# A nanobody against a helix and loop of shikimate kinase

A protein surface that mixes charged, polar and greasy side chains poses an awkward problem: a partner must cover the hydrocarbon without stranding polar groups away from water. Here that surface lay on two helices and an adjoining loop of shikimate kinase from Bacillaceae, and the binder was a nanobody.

Target: MGIVYLIGFMGSGKSTVGKKLGNVLQLPHVDMDSFIEEQTLRSISTIFSEMGENTFRNYESDVLKKIEHGVVSTGGGIVERRENIEWMKAKGTVIYLRTTFSEITNRLHNDSLRPLWKKSVSERRQLFEHRCDLYESFADYVVDTDNKGTKEIAEEIDRLLNNYI

Starting nanobody: QVQLQESGGGLVQAGGSLRLSCAASGRTSSIGIIGWFRQAPGKEREFVTAIGTFFGDTNYADSVKGRFTISRDNAKNTAYLQMNSLKPEDTAVYYCAGLTFGDFLSIDSYDYWGQGTQVTVSS

Co-folded model of the target and the binder:
């Protein structure tokens, strides 16, 4: 059984694409952020504010290692730990959903629920650039998402996984 | 395919303690969250507490924080609700519930329910 990991910056569509891709591939879909919130009985914002980011990263790594198959939508910060990257590369196929900073900014304009998006514009751009370098370095495949629908992106990923020419 | 059975209810004086049990049987590996709800006469069923089966993290309604403790024994597939410092307003039928995936605060998200056990706290 195979694992498909979706990586990308917050607002790149990992959750919605992941759900659609699970349907297309007839595989279960796990959204890691949702799973962590459900199993800790706390929002991610609450985990950050009351328990700290390192605690959230520990939950993230623990969940990652327990998933054995399916389509996995990861959090934007999954790449902040090298052990997570090494795990994903060893266990499955890593797909980077690449979205431009301007499109991310557009999608997240009024988002107040993401702790790391509450920073200044300069800090958000720096976070974006840092993480995109990591995503690009480790992904098996890159799929550009700007101006594409969820179904279109999921079908493109399906073709990549089948090595269609 | 999951069955939940509560036990341990009864009559207790105010300030006393009770321990409820929720025994799960069947395909219990599918349960991600075990919750306790209660329903007082003439009122809607309300959230009391829940425990996640993966990390063991807990959440409590404000009205029971500091007095109630949820725990579980994975080997026995049993969750426990220790109720201390009981008050007359804790009088209700207590229900154990199992949730596969979803919002632990939403009563409609729970897939499996026990029959309920009566807790009566006299003044």
């Amino acid at each position: 059984m195979g694992i498909v990991y979706l990586i990308g910056f917050m607002g790149s569509g990992k959750s919605t694409v992941g759900k659609k891709l699970g349907n297309v591939l007839q595989l279960p879909h796990v959204d890691m952020d949702s799973f962590i919130e459900e199993q800790t009985l706390r929002s991610i914002s609450t985990i950050f504010s009351e328990m700290g980011e390192n605690t959230f990263r520990n939950y993230e790594s623990d969940v990652l290692k327990k998933i054995e198959h399916g389509v996995v939508s990861t959090g934007g910060g999954i790449v902040e730990r090298r052990e997570n990257i090494e795990w994903m590369k060893a266990k499955g196929t890593v797909i980077y959903l690449r979205t431009t900073f301007s499109e991310i900014t557009n999608r997240l304009h009024n988002d107040s629920l993401r702790p790391l998006w509450k920073k200044s514009v300069s800090e958000r751009r720096q976070l974006f650039e840092h993480r995109c370098d990591l995503y690009e370095s480790f992904a098996d495949y890159v799929v550009d998402t700007d101006n594409k629908g969820t179904k279109e992106i999921a079908e493109e990923i399906d073709r990549l996984l089948n090595n269609y020419i | 395919q999951v069955q939940l059975q509560e036990s341990g209810g009864g009559l207790v004086q105010a300030g006393g303690s009770l321990r409820l049990s929720c025994a799960a049987s069947g395909r219990t590996s599918s349960i991600g969250i075990i919750g306790w709800f209660r329903q007082a006469p003439g009122k809607e069923r309300e959230f009391v507490t829940a425990i996640g089966t993966f990390f063991g993290d807990t959440n409590y309604a404000d009205s029971v924080k500091g007095r109630f403790t949820i725990s579980r024994d994975n080997a026995k597939n049993t969750a426990y609700l220790q109720m201390n410092s009981l008050k007359p307003e804790d009088t209700a039928v207590y229900y154990c519930a199992g949730l596969t995936f979803g919002d632990f605060l939403s009563i409609d998200s729970y897939d499996y329910w026990g029959q309920g056990t009566q807790v009566t706290v006299s003044s």

All structures and binding effects described here were computed, and none was measured. Residues are numbered sequentially along each chain, without an antibody numbering scheme. Every swap was made in the nanobody, on the best design so far, called the current lead.

## The CDR1 and CDR2 loops

Round 1 made Phe54Ile in CDR2. The starting design had no reliable docked position, so Phe54 had no assignable partners. With this swap, the nanobody was predicted to bind worse. The variant also lacked a dependable pose, leaving the loss unexplained.

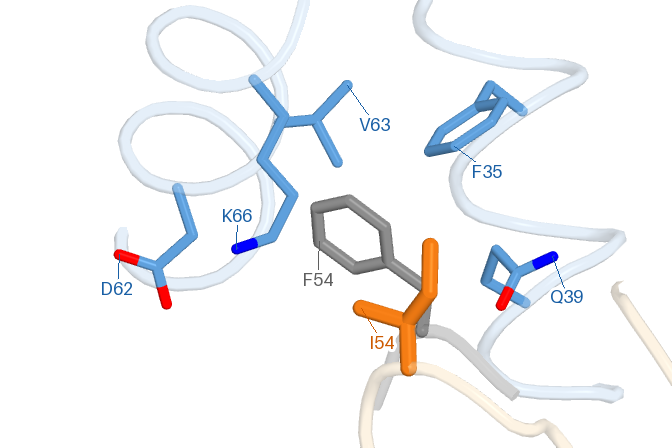
Phe54Ile with target Phe35, Gln39, Val63 and Lys66, the old side chain in gray, the new in orange and target residues in blue. Each close-up shows one of several predicted models, with close polar atoms joined by dashes; the text follows the consensus of the predictions, so the two can differ.

Round 2 tried Gly32Ser in CDR1, again with no known contacts. Predicted binding deteriorated, and the complex remained too uncertain to show why.

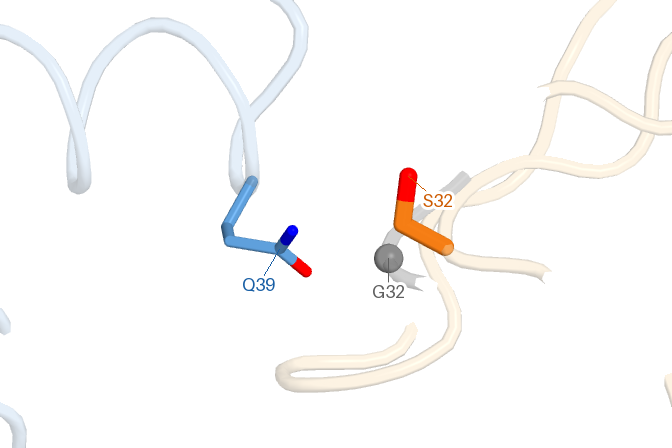
Gly32Ser with target Gln39.

Round 3 introduced Asn59Trp in CDR2, where the asparagine's partners were likewise unresolved. The computed outcome was a loss. No credible pose emerged, and the starting design remained the current lead.

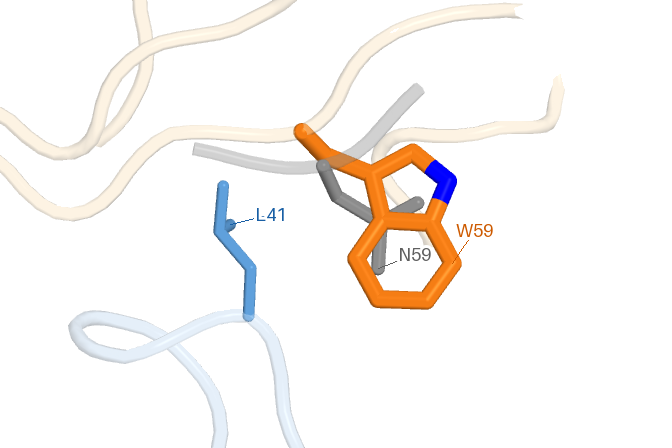
Asn59Trp with target Leu41.

## CDR3 and the target's Leu41

Round 4 made Phe104Gly, removing a CDR3 ring that had no established contacts. Against the current lead, predicted binding was far better, and the swap was kept. A defined complex appeared, with Gly104 just grazing the target's Leu41. So light a contact could hardly explain the gain; perhaps the ring had obstructed docking, or glycine let the loop bend differently.

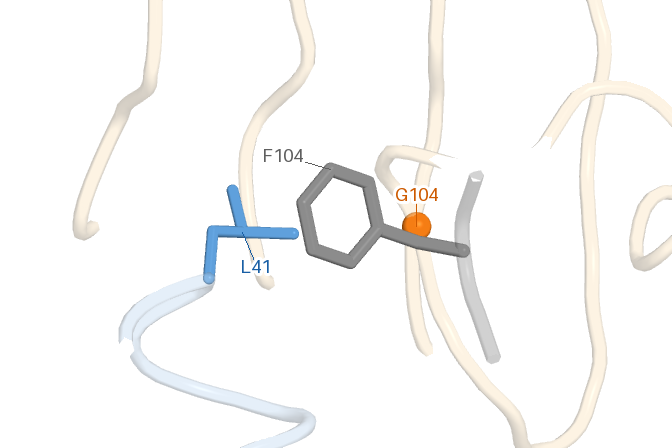
Phe104Gly with target Leu41.

## Around the target's Gln39

Round 5 revisited Gly32Ser, now that the glycine's backbone hydrogen-bonded to the target's Gln39. The model expected binding to hold about level. Serine retained the backbone bond, its hydroxyl apparently adding little, and the swap was not kept.

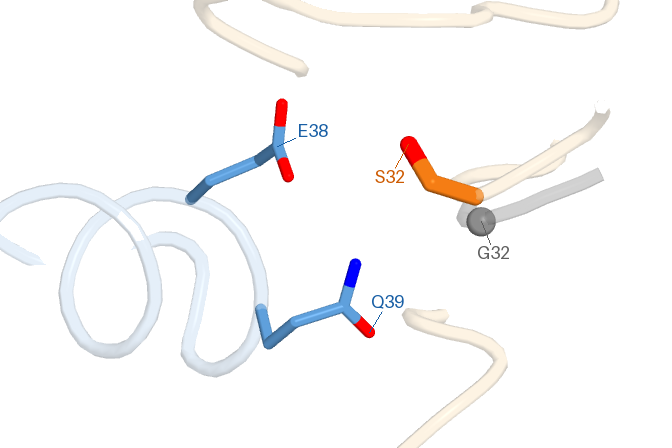
Gly32Ser with target Glu38 and Gln39.

Round 6 combined Gly32Ser, Gly52Ala and Asp57Ser. Besides Gly32's bond, Gly52 had brushed the target's Gln39 and Leu41, while Asp57 had rested on target Thr40, formed a salt bridge with Arg42 and hydrogen-bonded to Tyr59. The predicted effect was stronger binding, and all three swaps entered the current lead.

Ser32 hydrogen-bonded to Gln39, Ala52 packed against Gln39 and Leu41, and Ser57 kept only the Thr40 contact. Alanine's methyl plausibly filled a gap, and the lost salt bridge may have been worth little, since charges pay to shed water. No single swap could be credited.

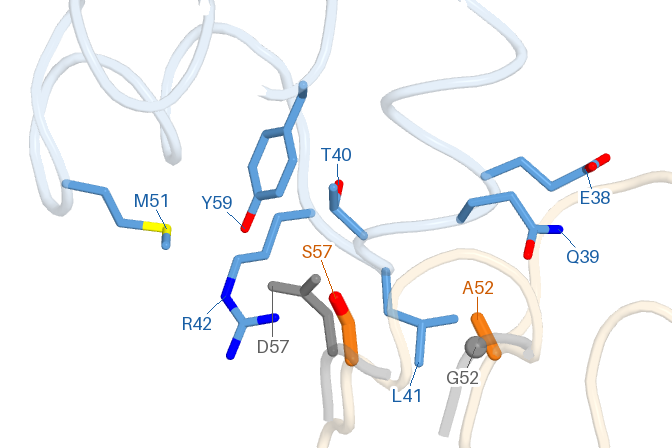
Asp57Ser and Gly52Ala with target Gln39, Thr40, Leu41, Arg42 and Tyr59.

Round 7 made Ser32Asn, Ala52Val and Asn59Asp. Ser32 and Ala52 had held the contacts just described, and Asn59 had lain against the target's Leu41 and hydrogen-bonded to its backbone. With these swaps, the nanobody was predicted to bind far worse. No reliable pose survived. Valine may have crowded the interface, or aspartate may have failed as a hydrogen-bond donor, but the effects were inseparable.

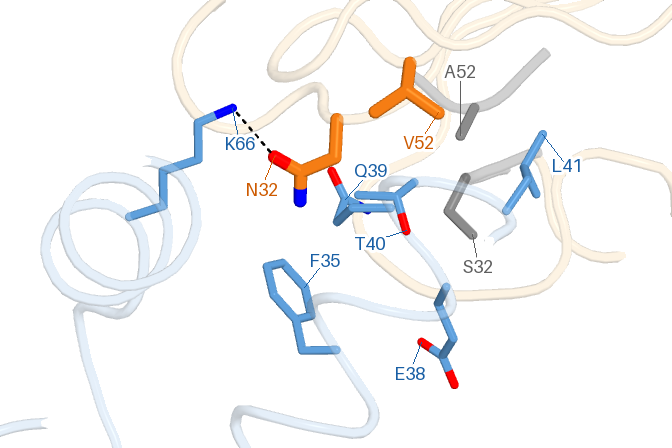
Ala52Val and Ser32Asn with target Glu38, Gln39, Thr40 and Leu41.

Round 8 returned to Phe54Ile. The ring now lay against the target's Phe35, Gln39, Val63 and Lys66, with a backbone hydrogen bond to Gln39. Modelled binding deteriorated, and the swap was dropped.

Isoleucine kept these contacts except Val63. Nearby, the nanobody's Thr53 lost its backbone bond to Gln39, while its Ser32 and Phe55 gained such bonds and Phe55 reached Lys66. The shorter, branched side chain probably spanned this patch less well than a flat ring.

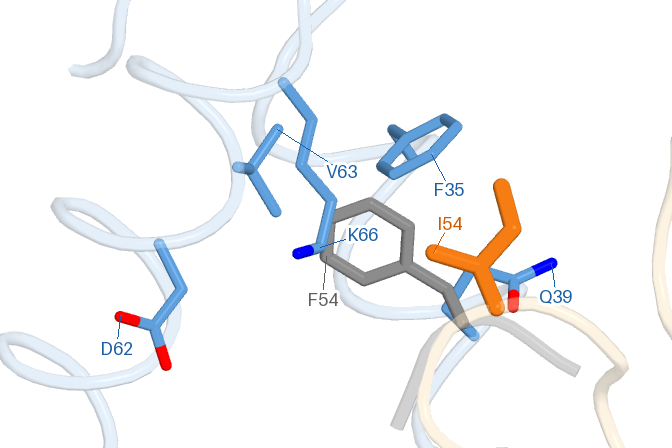
Phe54Ile with target Phe35, Gln39, Val63 and Lys66.

## The periphery and the target's loop

Round 9 placed Ser109Glu in CDR3, where serine had made no lasting target contact. The predicted outcome was a large loss, and the pose became uncertain. Contacts offered no explanation, although the added charge might have disturbed CDR3 or been repelled by the target's acidic groups.

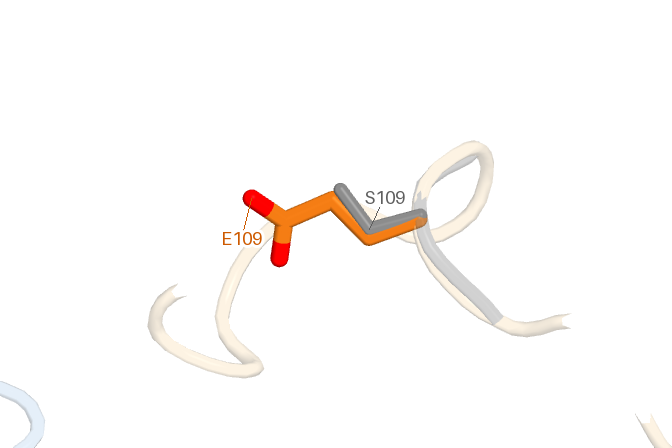
Ser109Glu laid onto the earlier design's pose, with no target residue close enough to draw.

Round 10 joined Ser57Asn, Asn59Ser and Gly104Arg. Ser57 had touched the target's Thr40, Asn59 had packed and hydrogen-bonded at its Leu41, and Gly104 had grazed that leucine. Computed binding was far worse than the current lead's, with no trustworthy pose. Renewed bulk at 104 or a shortened reach at 59 could have contributed, though neither was isolated.

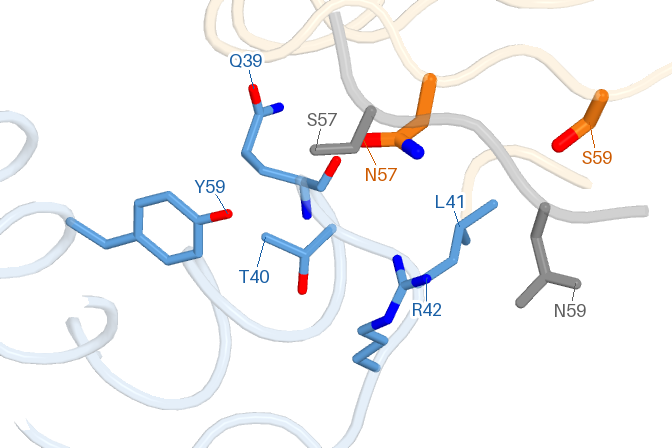
Ser57Asn and Asn59Ser with target Thr40, Leu41, Arg42 and Tyr59.

Round 11 made Ala52Asp alone, replacing the methyl that sat against the target's Gln39 and Leu41. The model expected binding to fall steeply. The complex lost definition, probably because a larger, charged group fitted poorly in a snug space beside leucine.

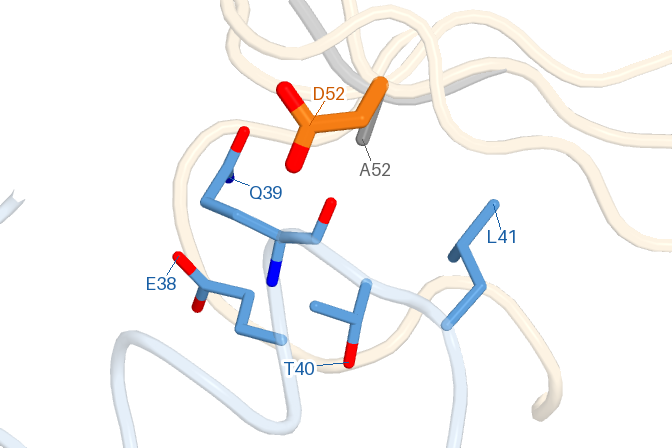
Ala52Asp laid onto the earlier design's pose, with target Glu38, Gln39, Thr40 and Leu41.

## CDR3 and the target's Glu38

Round 12 made Phe101Gly, whose original ring had only skimmed the target's Glu38. The predicted effect was stronger binding, and this variant became the current lead. Glycine touched Glu38 just as lightly, so that contact did not explain the gain. As at 104, shedding a ring may have let CDR3 settle more comfortably.

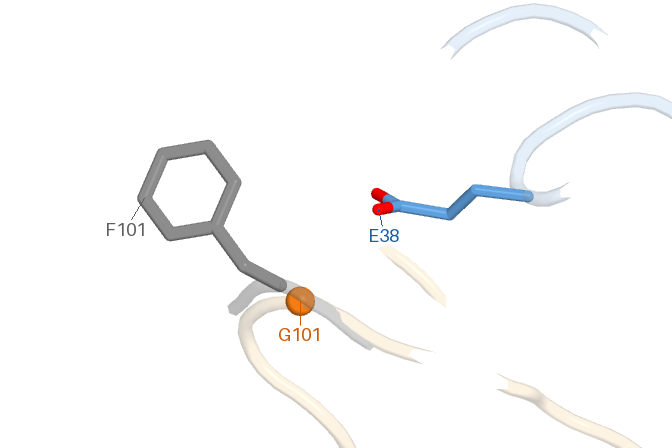
Phe101Gly with target Glu38.

## CDR2 along the target's Thr40 to Arg42

Round 13 tried Asn59Pro, at the residue that packed on the target's Leu41 and bonded to its backbone. With proline there, the nanobody was predicted to bind far worse.

Proline, which cannot donate a hydrogen bond, kept the packing but lost the bond. The nanobody's Ala50 and Ala52 also left Leu41, and its Thr53 lost the backbone bond to target Gln39. New backbone bonds from its Ser32 and Phe55 to Gln39, and packing of its Leu99 on target Glu38, apparently could not compensate.

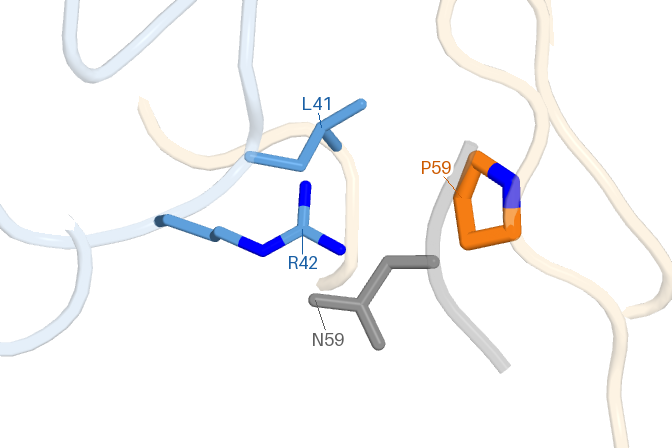
Asn59Pro with target Leu41 and Arg42.

Round 14 replaced the same asparagine, with the same contacts, through Asn59Arg. Predicted binding remained comparable, and the current lead stood. Arginine preserved both the packing and the bond to Leu41's backbone, although its charge came near the target's Arg42. A donor able to reach that backbone seemed to matter more than its exact identity.

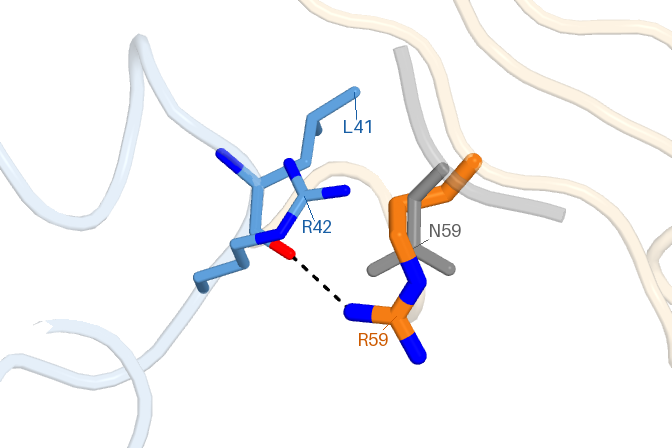
Asn59Arg with target Leu41 and Arg42.

Round 15 made Ser57Ala, where serine had rested on the target's Thr40. The computed outcome was essentially no change, and serine stayed. Alanine packed on Thr40 too, suggesting that the hydroxyl was dispensable.

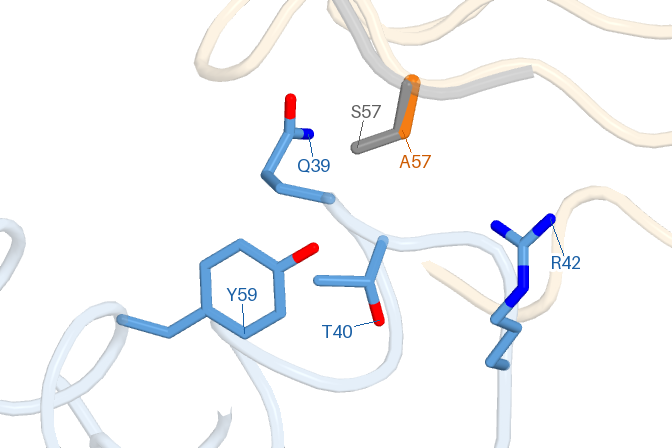
Ser57Ala with target Thr40, Arg42 and Tyr59.

Round 16 combined Ser32His, Phe55Tyr and Ser57Lys. In the current lead, Ser32 hydrogen-bonded to the target's Glu38, Phe55 packed against target Gln39, Thr40, Tyr59 and Val63, and Ser57 touched Thr40. Predicted binding was far worse, and no dependable pose remained. All three swaps added bulk, and lysine may have been repelled by the target's Arg42, but none could be singled out.

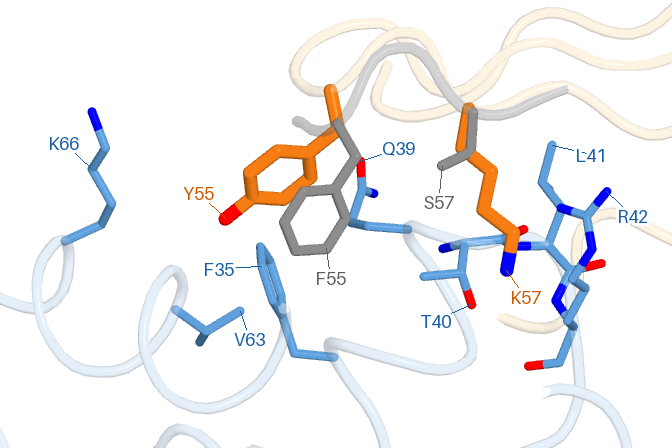
Phe55Tyr and Ser57Lys laid onto the earlier design's pose, with target Gln39, Thr40, Arg42 and Val63.

## The interface as a whole

The best design came from round 12 and carried Gly32Ser, Gly52Ala, Asp57Ser, Phe101Gly and Phe104Gly. It had a confidently modelled interface and was predicted to bind far better than the start.

Final nanobody: QVQLQESGGGLVQAGGSLRLSCAASGRTSSISIIGWFRQAPGKEREFVTAIATFFGSTNYADSVKGRFTISRDNAKNTAYLQMNSLKPEDTAVYYCAGLTGGDGLSIDSYDYWGQGTQVTVSS

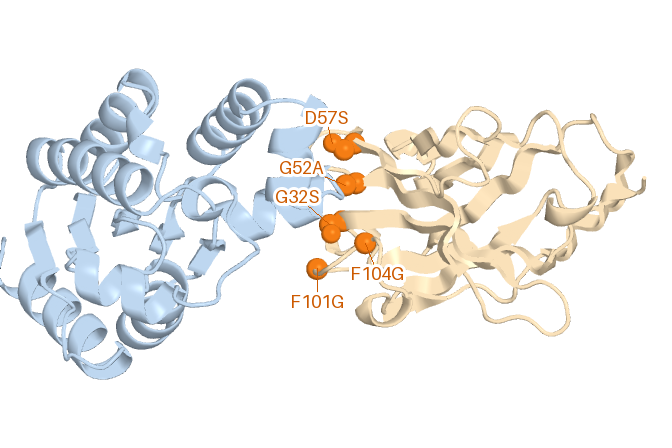
The whole final complex, with the target in pale blue, the nanobody in pale orange and side chains that differ from the start as orange spheres.

The predictions favored a binder that gripped the target's Glu38 to Arg42, chiefly through CDR2. Nanobody Phe54 and Phe55 covered the helical patch around target Gln39 and Val63, while nanobody Ile33, Ala50 and Ala52 gathered around target Leu41. Backbone hydrogen bonds ran from nanobody Thr53 and Phe54 to Gln39, from Thr58 to Arg42, and from Gly102 to Glu38, which nanobody Ser32 also bonded.

On the nanobody, the predictions favored an aromatic ring at 54, a small nonpolar side chain at 52, serine or alanine at 57, asparagine or arginine as a donor at 59, and glycine in place of phenylalanine at 101 and 104. They argued against isoleucine at 54, aspartate at 52, proline at 59 and glutamate at 109, and, less certainly, against enlarging several closely packed side chains at once.